A binder for this site faces a mixed chemical problem. The surface, on a Staphylococcus replication initiator A N-terminal domain-containing protein, sets greasy isoleucines among acidic and basic side chains, beside backbone groups that can form hydrogen bonds. A partner must cover the nonpolar patches without stranding the polar groups next to them.

Target sequence: MGQPNTKHFVIDKILFEKEEYRSLSDGAKLTYGILDDYIKVAIDNKWIDQDGIYIWISSEQLGYILNKSNNTVSKIKKELEEVGLLKQKRVGRSQPNKLYIAEPTE

Starting binder, an 87-residue minibinder: EPKWRGTEYLIRAVKEFLKGLSPEELEILKRRLKAFIRENPDASPRDIIVFVIDVLKNELGMNESEIAIFRNENAVRELLKFLEELQ

Predicted starting complex, target first:
Amino acid sequence: MGQPNTKHFVIDKILFEKEEYRSLSDGAKLTYGILDDYIKVAIDNKWIDQDGIYIWISSEQLGYILNKSNNTVSKIKKELEEVGLLKQKRVGRSQPNKLYIAEPTE
Amino acid sequence: EPKWRGTEYLIRAVKEFLKGLSPEELEILKRRLKAFIRENPDASPRDIIVFVIDVLKNELGMNESEIAIFRNENAVRELLKFLEELQ
């Protein structure tokens, strides 16, 4: 379990259906799907704390996957937080934030 | 309030963990947890996490990988629910 190299990302259709989520940029919707796939990696790495399973990757790494700048990644994360799909927790000055993703609500 | 991705995995993992315990191990865990809660009725979820992890590591000899799920409040809550049902 926890193998990150699936052939596909799964994108929840509700992100295109519920008005609240339709406002998300294409990049934000894609990023949510990428982060969801990373849940398996997080489980395998035991990235688990009192708040849940967290994805612990740098903005640089996420930017590489998306082919986007750190500024764009920051904006995307903010979009997801604003609609309640992402929570971030700061760990330390030189460490990535912990990223918790929520199931979309109908 | 949100349903965080992975919570169901943690709950299932606790159930599988408990199925894997010997009757002797389960009795130790049950006895220690019941005593801790009785003696600490105002214990926070974090206090209970710390205590559970200590018992698993130091009395049952488990490693960091085996106990990782118990860092989470939902997993500890599921453990407590299971132990209450065994009374």
């Amino acid at each position: 379990m926890g193998q990150p190299n699936t052939k596909h990302f799964v994108i929840d259709k509700i992100l295109f259906e519920k008005e609240e989520y339709r406002s998300l940029s294409d990049g934000a919707k894609l990023t949510y799907g990428i982060l969801d796939d990373y849940i398996k990696v997080a489980i395998d790495n035991k990235w688990i704390d009192q708040d849940g399973i967290y994805i612990w990757i740098s903005s640089e790494q996420l930017g590489y996957i998306l082919n986007k700048s750190n500024n764009t990644v920051s904006k995307i994360k903010k979009e997801l937080e604003e609609v309640g799909l992402l929570k971030q927790k700061r760990v330390g000055r030189s460490q990535p934030n912990k990223l918790y993703i929520a199931e979309p609500t109908e | 309030e949100p349903k965080w991705r992975g919570t169901e995995y943690l709950i299932r993992a606790v159930k599988e963990f408990l199925k894997g315990l010997s009757p002797e191990e389960l009795e130790i865990l049950k006895r220690r947890l019941k005593a801790f809660i009785r003696e600490n009725p105002d214990a926070s979820p974090r206090d209970i996490i710390v205590f559970v992890i200590d018992v698993l590591k130091n009395e049952l000899g488990m490693n960091e990988s085996e106990i990782a799920i118990f860092r989470n409040e939902n997993a500890v809550r599921e453990l407590l629910k299971f132990l209450e049902e065994l009374q």

Every structure and binding outcome here is a computed prediction, with no experimental measurement behind it.

The starting binder uses two regions. Near its N-terminus, Lys3, Trp4 and Arg5 lie along target residues Tyr100 to Glu103, while Tyr9 and Leu10 cover nearby isoleucines. Farther along, binder residues 68 to 73 meet the target loop around Lys46 to Gln50. Each mutant is made from the best design so far, the incumbent, and compared with it.

## Mutant 1: K3A, I69F

Within the binder, K3A with I69F sharply decreases predicted affinity for the target. Binder Lys3 has a salt bridge and a backbone hydrogen bond to target Glu103, while binder Ile69 only grazes target Ile48. Alanine removes the charge and phenylalanine adds bulk, but the mutant cannot be placed reliably, so neither can be singled out. The starting design stays.

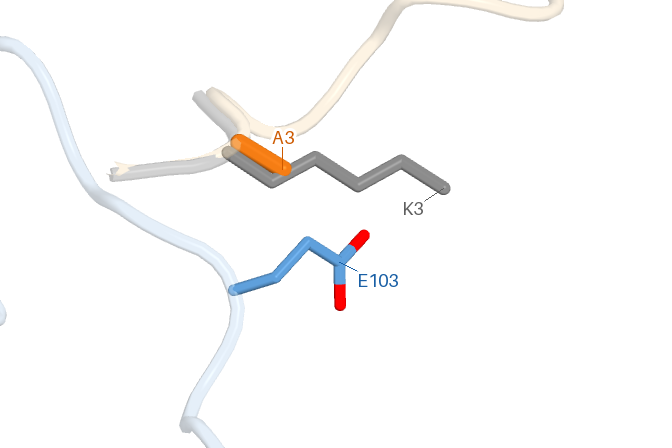
K3A beside target Glu103, with the old side chain in gray, the new one in orange and target residues in blue. Each close-up shows one of several predicted models, with close polar atoms joined by dashes; only those that persist from model to model count as bonds in the text.

## Mutant 2: R5K

Next to the incumbent, the R5K mutant is predicted to bind better. Binder Arg5 forms salt bridges with target Asp12 and Asp36 and a hydrogen bond with Tyr32. Lysine gives up Asp12 and Tyr32, keeps Asp36 and gains a salt bridge to Glu103, retaining the contact with Ile39 and the backbone hydrogen bond to Ile101. Its compact charged tip may fit between these acids better than arginine's broad one. R5K is carried forward.

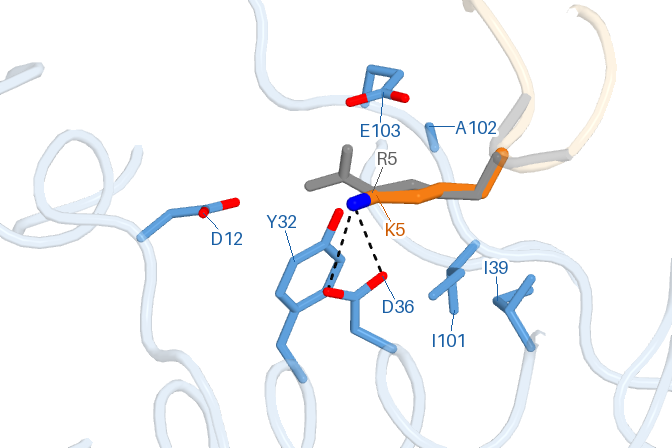
R5K among target Asp12, Tyr32, Asp36, Ile39, Ile101 and Glu103.

## Mutant 3: P2D, R71Q

With P2D and R71Q, modelled engagement with the target falls steeply. Binder Pro2 merely brushes target Ala102, but binder Arg71 hydrogen-bonds to the backbone of target Lys46 and Gln50 and rests against Ile48 and Asp49. No dependable complex emerges. Glutamine's shorter reach could be responsible, as could a new acid near target Glu103. Both mutations are dropped.

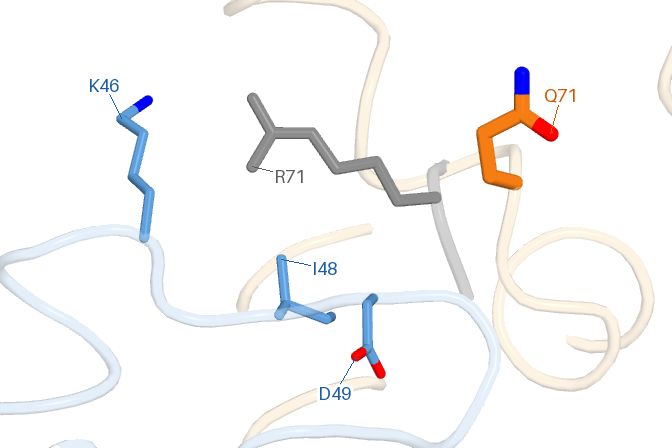
R71Q beside target Lys46, Ile48 and Asp49.

## Mutant 4: K3H, W4Q, R71Y

For the mutant combining K3H, W4Q and R71Y, predicted affinity declines greatly. Binder Trp4 spreads its ring across target Lys87, Tyr100, Ile101 and Ala102, a surface that small, polar glutamine is unlikely to cover. The other mutations replace binder side chains that meet target Glu103 and the Lys46 loop. With both regions altered and the pose uncertain, the causes cannot be separated. The incumbent stands.

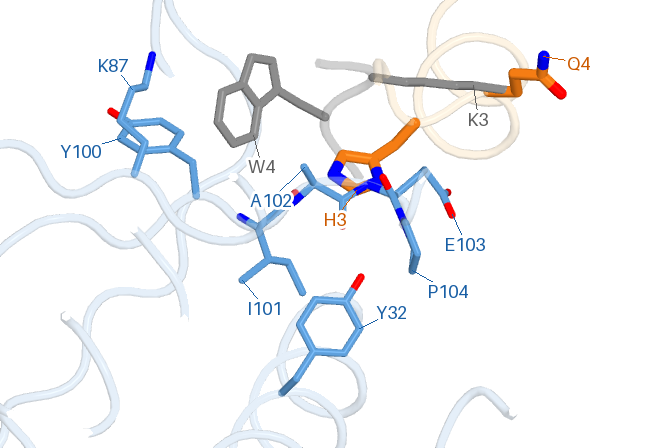
K3H and W4Q, laid onto the earlier design's pose, near target Lys87, Tyr100, Ile101 and Glu103.

## Mutant 5: L10I, P45M

In this binder, L10I with P45M strongly reduces predicted binding. Like leucine, binder Ile10 contacts target Ile48 and Ile53, and binder position 45 has no lasting target contact either way. Yet binder Arg71 loses its hydrogen bond to the target Lys46 backbone. Isoleucine's earlier branching, or the loss of proline in the third helix, may shift the fit, though the contacts hardly explain so large a drop. Neither is kept.

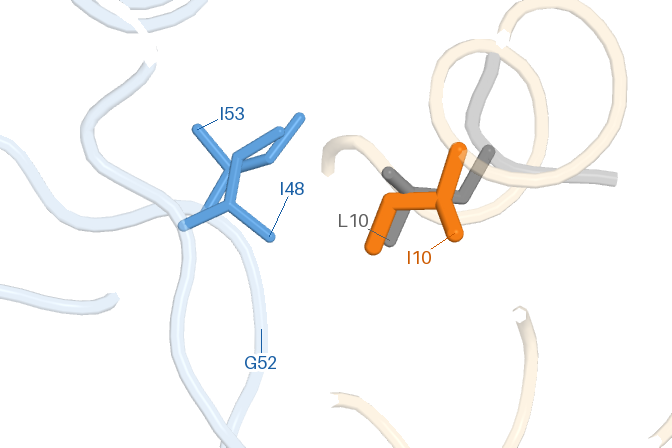
L10I beside target Ile48, Gly52 and Ile53.

## Mutant 6: W4F, R46Q, A68V

Together, W4F, R46Q and A68V decrease the binder's computed affinity. Binder Phe4 meets the same target residues as tryptophan, with a smaller ring, and binder position 46 still only skims target Gln50. Binder Val68 adds target Ile48 to alanine's contact with Lys46, but the hydrogen bond from binder Arg71 to the Lys46 backbone disappears. Valine may crowd that corner, though it is not tested alone. The incumbent remains.

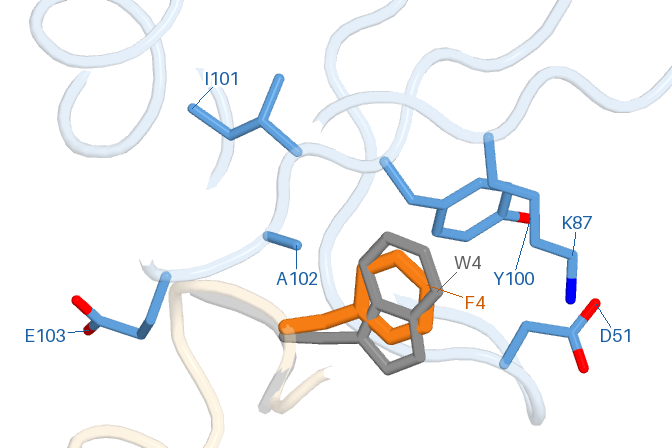
W4F against target Lys87, Tyr100, Ile101 and Ala102.

## Mutant 7: E73K, N74A

Compared with the incumbent, the E73K, N74A mutant is expected to bind better. Binder Glu73 scarcely reaches target Gln50. Lysine settles against that residue, makes a backbone hydrogen bond with it and forms a salt bridge with target Asp51. Reversing the charge beside an acidic loop is a plausible explanation, although N74A, with no stable target contact, could help indirectly. Both are carried forward.

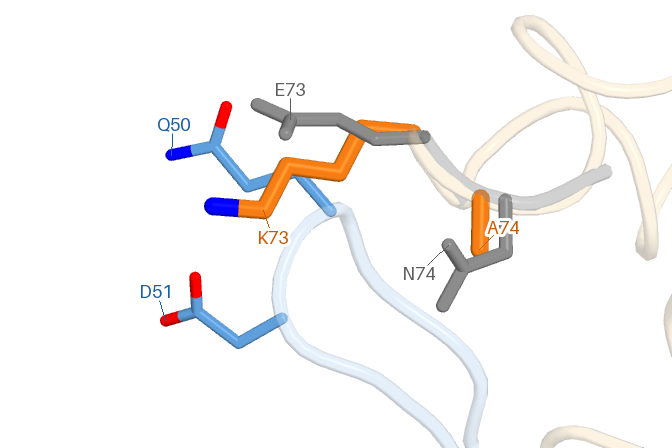
E73K and N74A near target Gln50 and Asp51.

## Mutant 8: W4D, A68D, R71N

With W4D, A68D and R71N, engagement likely fades badly, and the prediction yields no trustworthy pose. The mutations remove binder Trp4's ring from target Tyr100, put a charge where binder Ala68 touches target Lys46, and shorten binder Arg71 beside target Ile48. Lost packing and added negative charge near an acid-rich site may both contribute. All are discarded.

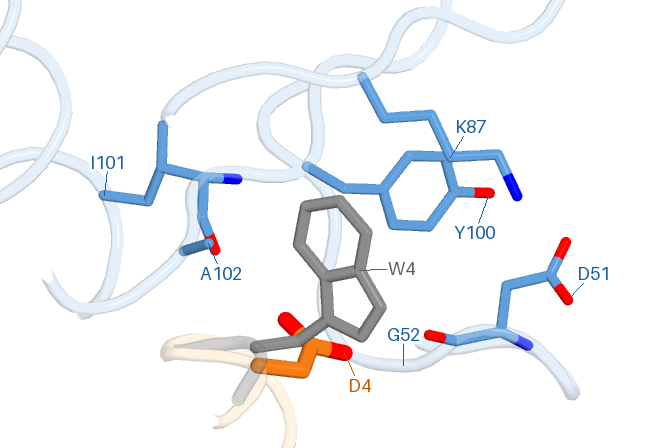
W4D near target Asp51, Lys87, Tyr100 and Ile101.

## Mutant 9: K57Q

For the K57Q mutant, predicted affinity holds about steady. Binder position 57, in the third helix, makes no persistent target contact as either residue. The salt bridge from binder Lys73 to target Asp51 vanishes without evident cost, which suggests that this pairing is dispensable. The incumbent keeps Lys57.

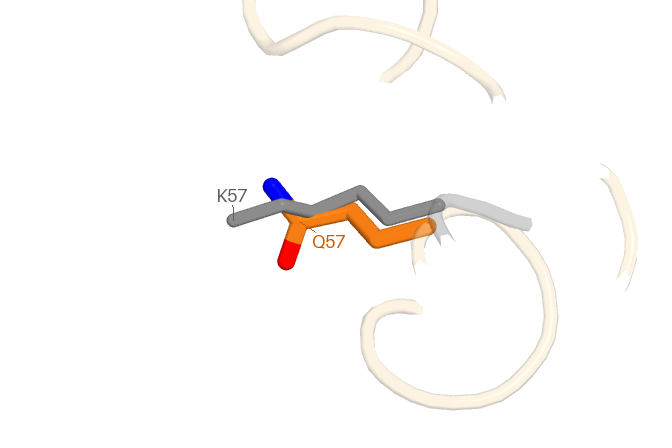
K57Q, with no target residue close enough to be drawn.

## Mutant 10: L10Y, I49F, N72L

In this binder, L10Y, I49F and N72L greatly reduce modelled binding. Binder Leu10 covers target Ile48 and Ile53, binder Ile49 lies against target Gln50, and binder Asn72 hydrogen-bonds to the backbone of target Asp49 and Gln50. Two aromatic rings and a leucine may overfill the space around this loop, but no reliable pose is available to confirm it. None is retained.

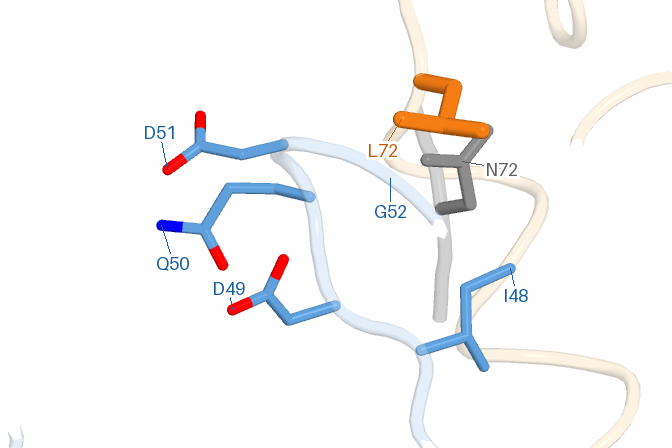
N72L beside the target loop from Ile48 to Gly52.

## Mutant 11: K5V, R71V

The K5V and R71V changes lower the binder's predicted affinity. Binder Val5 keeps the backbone hydrogen bond to target Ile101 but cannot form salt bridges with Asp36 and Glu103. Binder Val71 touches target Ile48 and Asp49 yet loses the hydrogen bonds to Lys46 and Gln50, and binder Ala68 leaves target Lys46. Binder Lys3 picks up a salt bridge to Glu103, but this and the remaining packing apparently fail to compensate. The incumbent stays.

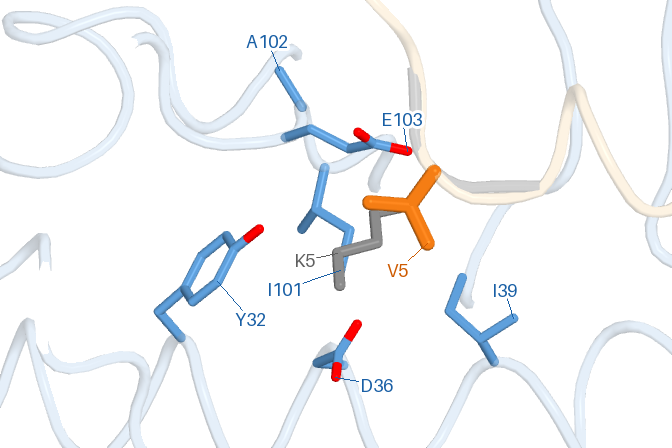
K5V near target Asp36, Ile39, Ile101 and Glu103.

## Mutant 12: W4Y, K73L

Next to the incumbent, the W4Y, K73L mutant is predicted to bind far worse. Binder Tyr4 keeps tryptophan's partners, with a smaller, more polar ring. Binder Leu73 loses the backbone hydrogen bond to target Gln50 and the salt bridge to Asp51, and binder Arg71 slips off target Ile48. A looser grip on this loop may be the cause, but tyrosine could share the blame. Both are dropped.

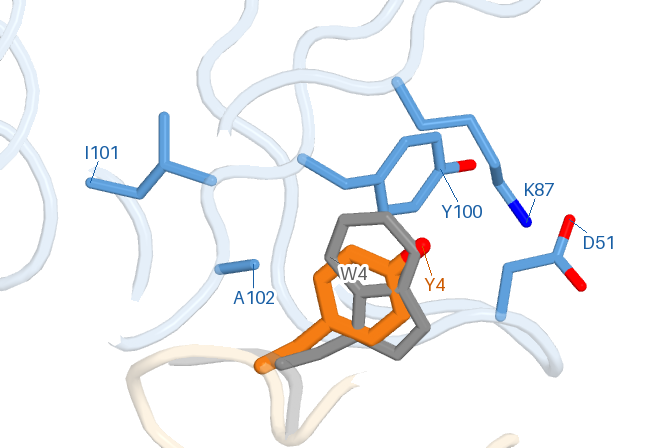
W4Y against target Lys87, Tyr100, Ile101 and Ala102.

## Mutant 13: P2F, N72R, K73N

With P2F, N72R and K73N, computed engagement weakens drastically. Binder Asn72 and Lys73 both hydrogen-bond to the backbone of the target's Gln50 loop, whereas binder Pro2 sits at the fringe, by target Ala102. Arginine may be too large for position 72, and asparagine removes the charge at 73, but the mutant's placement is too uncertain to tell. The incumbent is unchanged.

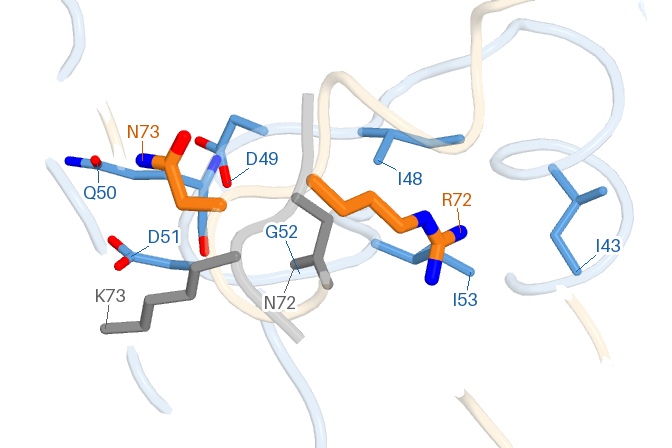
N72R and K73N, laid onto the earlier design's pose, near target Ile48, Asp49, Gln50 and Asp51.

## Mutant 14: L10I, R46Q

For the L10I, R46Q mutant, predicted affinity declines steeply. Binder Ile10 holds target Ile53 but loses Ile48, while binder Gln46, like arginine, only brushes target Gln50. Binder Arg71 loses both Ile48 and its hydrogen bond to the target Lys46 backbone. That bond also breaks in mutant 5, which shares L10I, suggesting that leucine's shape helps seat the loop. Neither mutation is kept.

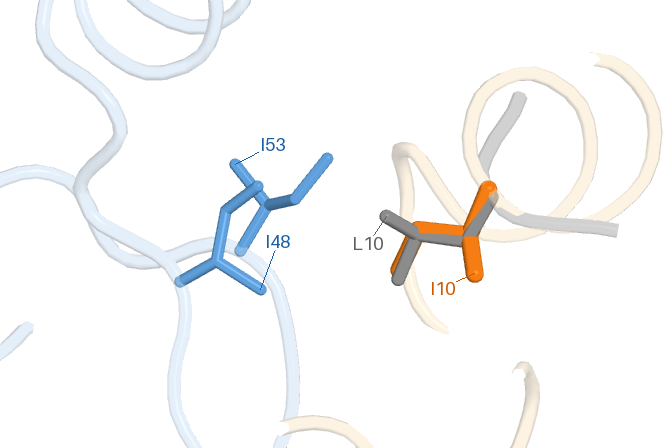
L10I beside target Ile48 and Ile53.

## Mutant 15: G6I

In this binder, G6I alone severely reduces predicted binding and leaves no convincing pose. Binder Gly6 lies just beside target Ile53, between the N-terminal contacts and the first helix. Glycine takes almost no room and permits backbone angles that isoleucine resists, so either a clash or a distorted turn could explain the loss. Glycine stays.

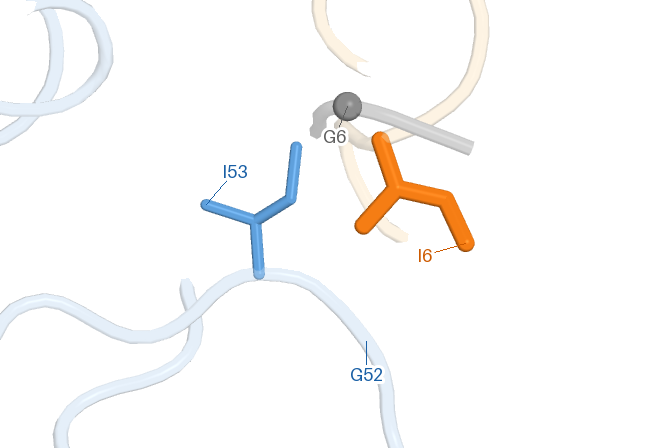
G6I near target Gly52 and Ile53.

## Mutant 16: E39N, I69V, N72A

Within the binder, E39N, I69V and N72A together increase predicted affinity. Binder Ala72 surrenders asparagine's hydrogen bonds and lightly touches target Ile48, Asp49, Gln50 and Gly52. Binder Val69 still grazes Ile48, and binder position 39 stays off the interface. Meanwhile, binder Arg71 gains contact with target Asp49, and binder Lys5 with Asp36. Smaller side chains may let the surfaces settle closer, though no single mutation can be credited. All three are carried forward.

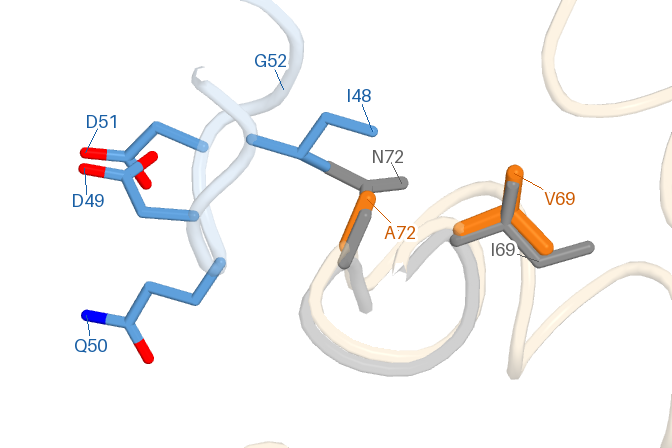
N72A and I69V beside the target loop from Ile48 to Gly52.

## Mutant 17: R46Q

Against the incumbent, the R46Q mutant is predicted to bind about equally well. Either binder side chain only skims target Gln50, and binder Lys5 loses some packing against target Asp36 without apparent penalty. Although the background differs, this suggests that the accompanying mutations drive the losses in mutants 6 and 14. The incumbent keeps Arg46.

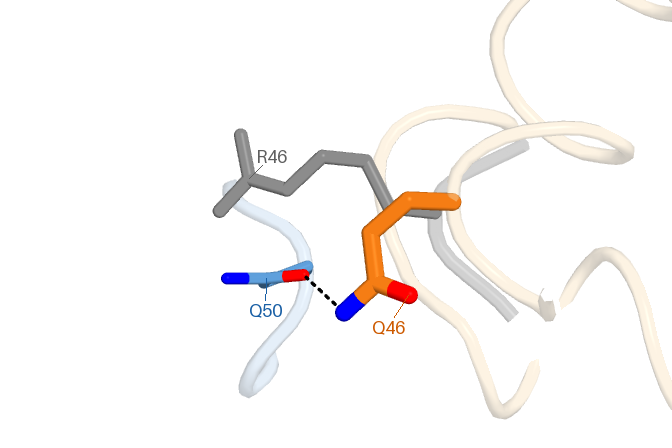
R46Q near target Gln50.

## What the target asks of a binder

The best design is mutant 16, carrying R5K, E39N, I69V, N72A, E73K and N74A. It has a confidently modelled interface and is predicted to bind far better than the start.

Final binder: EPKWKGTEYLIRAVKEFLKGLSPEELEILKRRLKAFIRNNPDASPRDIIVFVIDVLKNELGMNESEIAVFRAKAAVRELLKFLEELQ

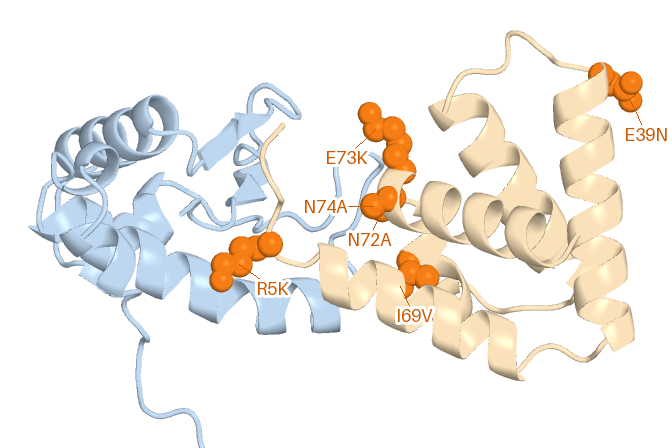
The final complex, with the target in pale blue, the binder in pale orange and side chains that differ from the start as orange spheres.

Along the target's Tyr100 to Glu103 segment, the predictions favor backbone hydrogen bonds from binder positions 3 and 5, with lysine at 5 bridging target Asp36 and Glu103. They favor a broad ring at 4 and glycine at 6. Every mutant replacing Trp4 fares worse, although each also carries other mutations.

On the target's Ile43, Ile48 and Ile53, the favored cover comes from binder Tyr9, which is never varied, and Leu10. Along the Lys46 to Gln50 loop, the predictions favor binder Arg71 for its hydrogen bonds to the backbone, small residues at 68, 69 and 72, and lysine at 73 against Gln50. The salt bridge to target Asp51 is absent from the final model and appears optional, while binder positions 46 and 57 tolerate glutamine.

The predictions argue against isoleucine at binder position 6 and, less directly because the mutations come in groups, against isoleucine at 10, bulky residues crowding the target loop, acids at 4 and 68, and trading the long, basic side chains at 5, 71 and 73 for nonpolar ones.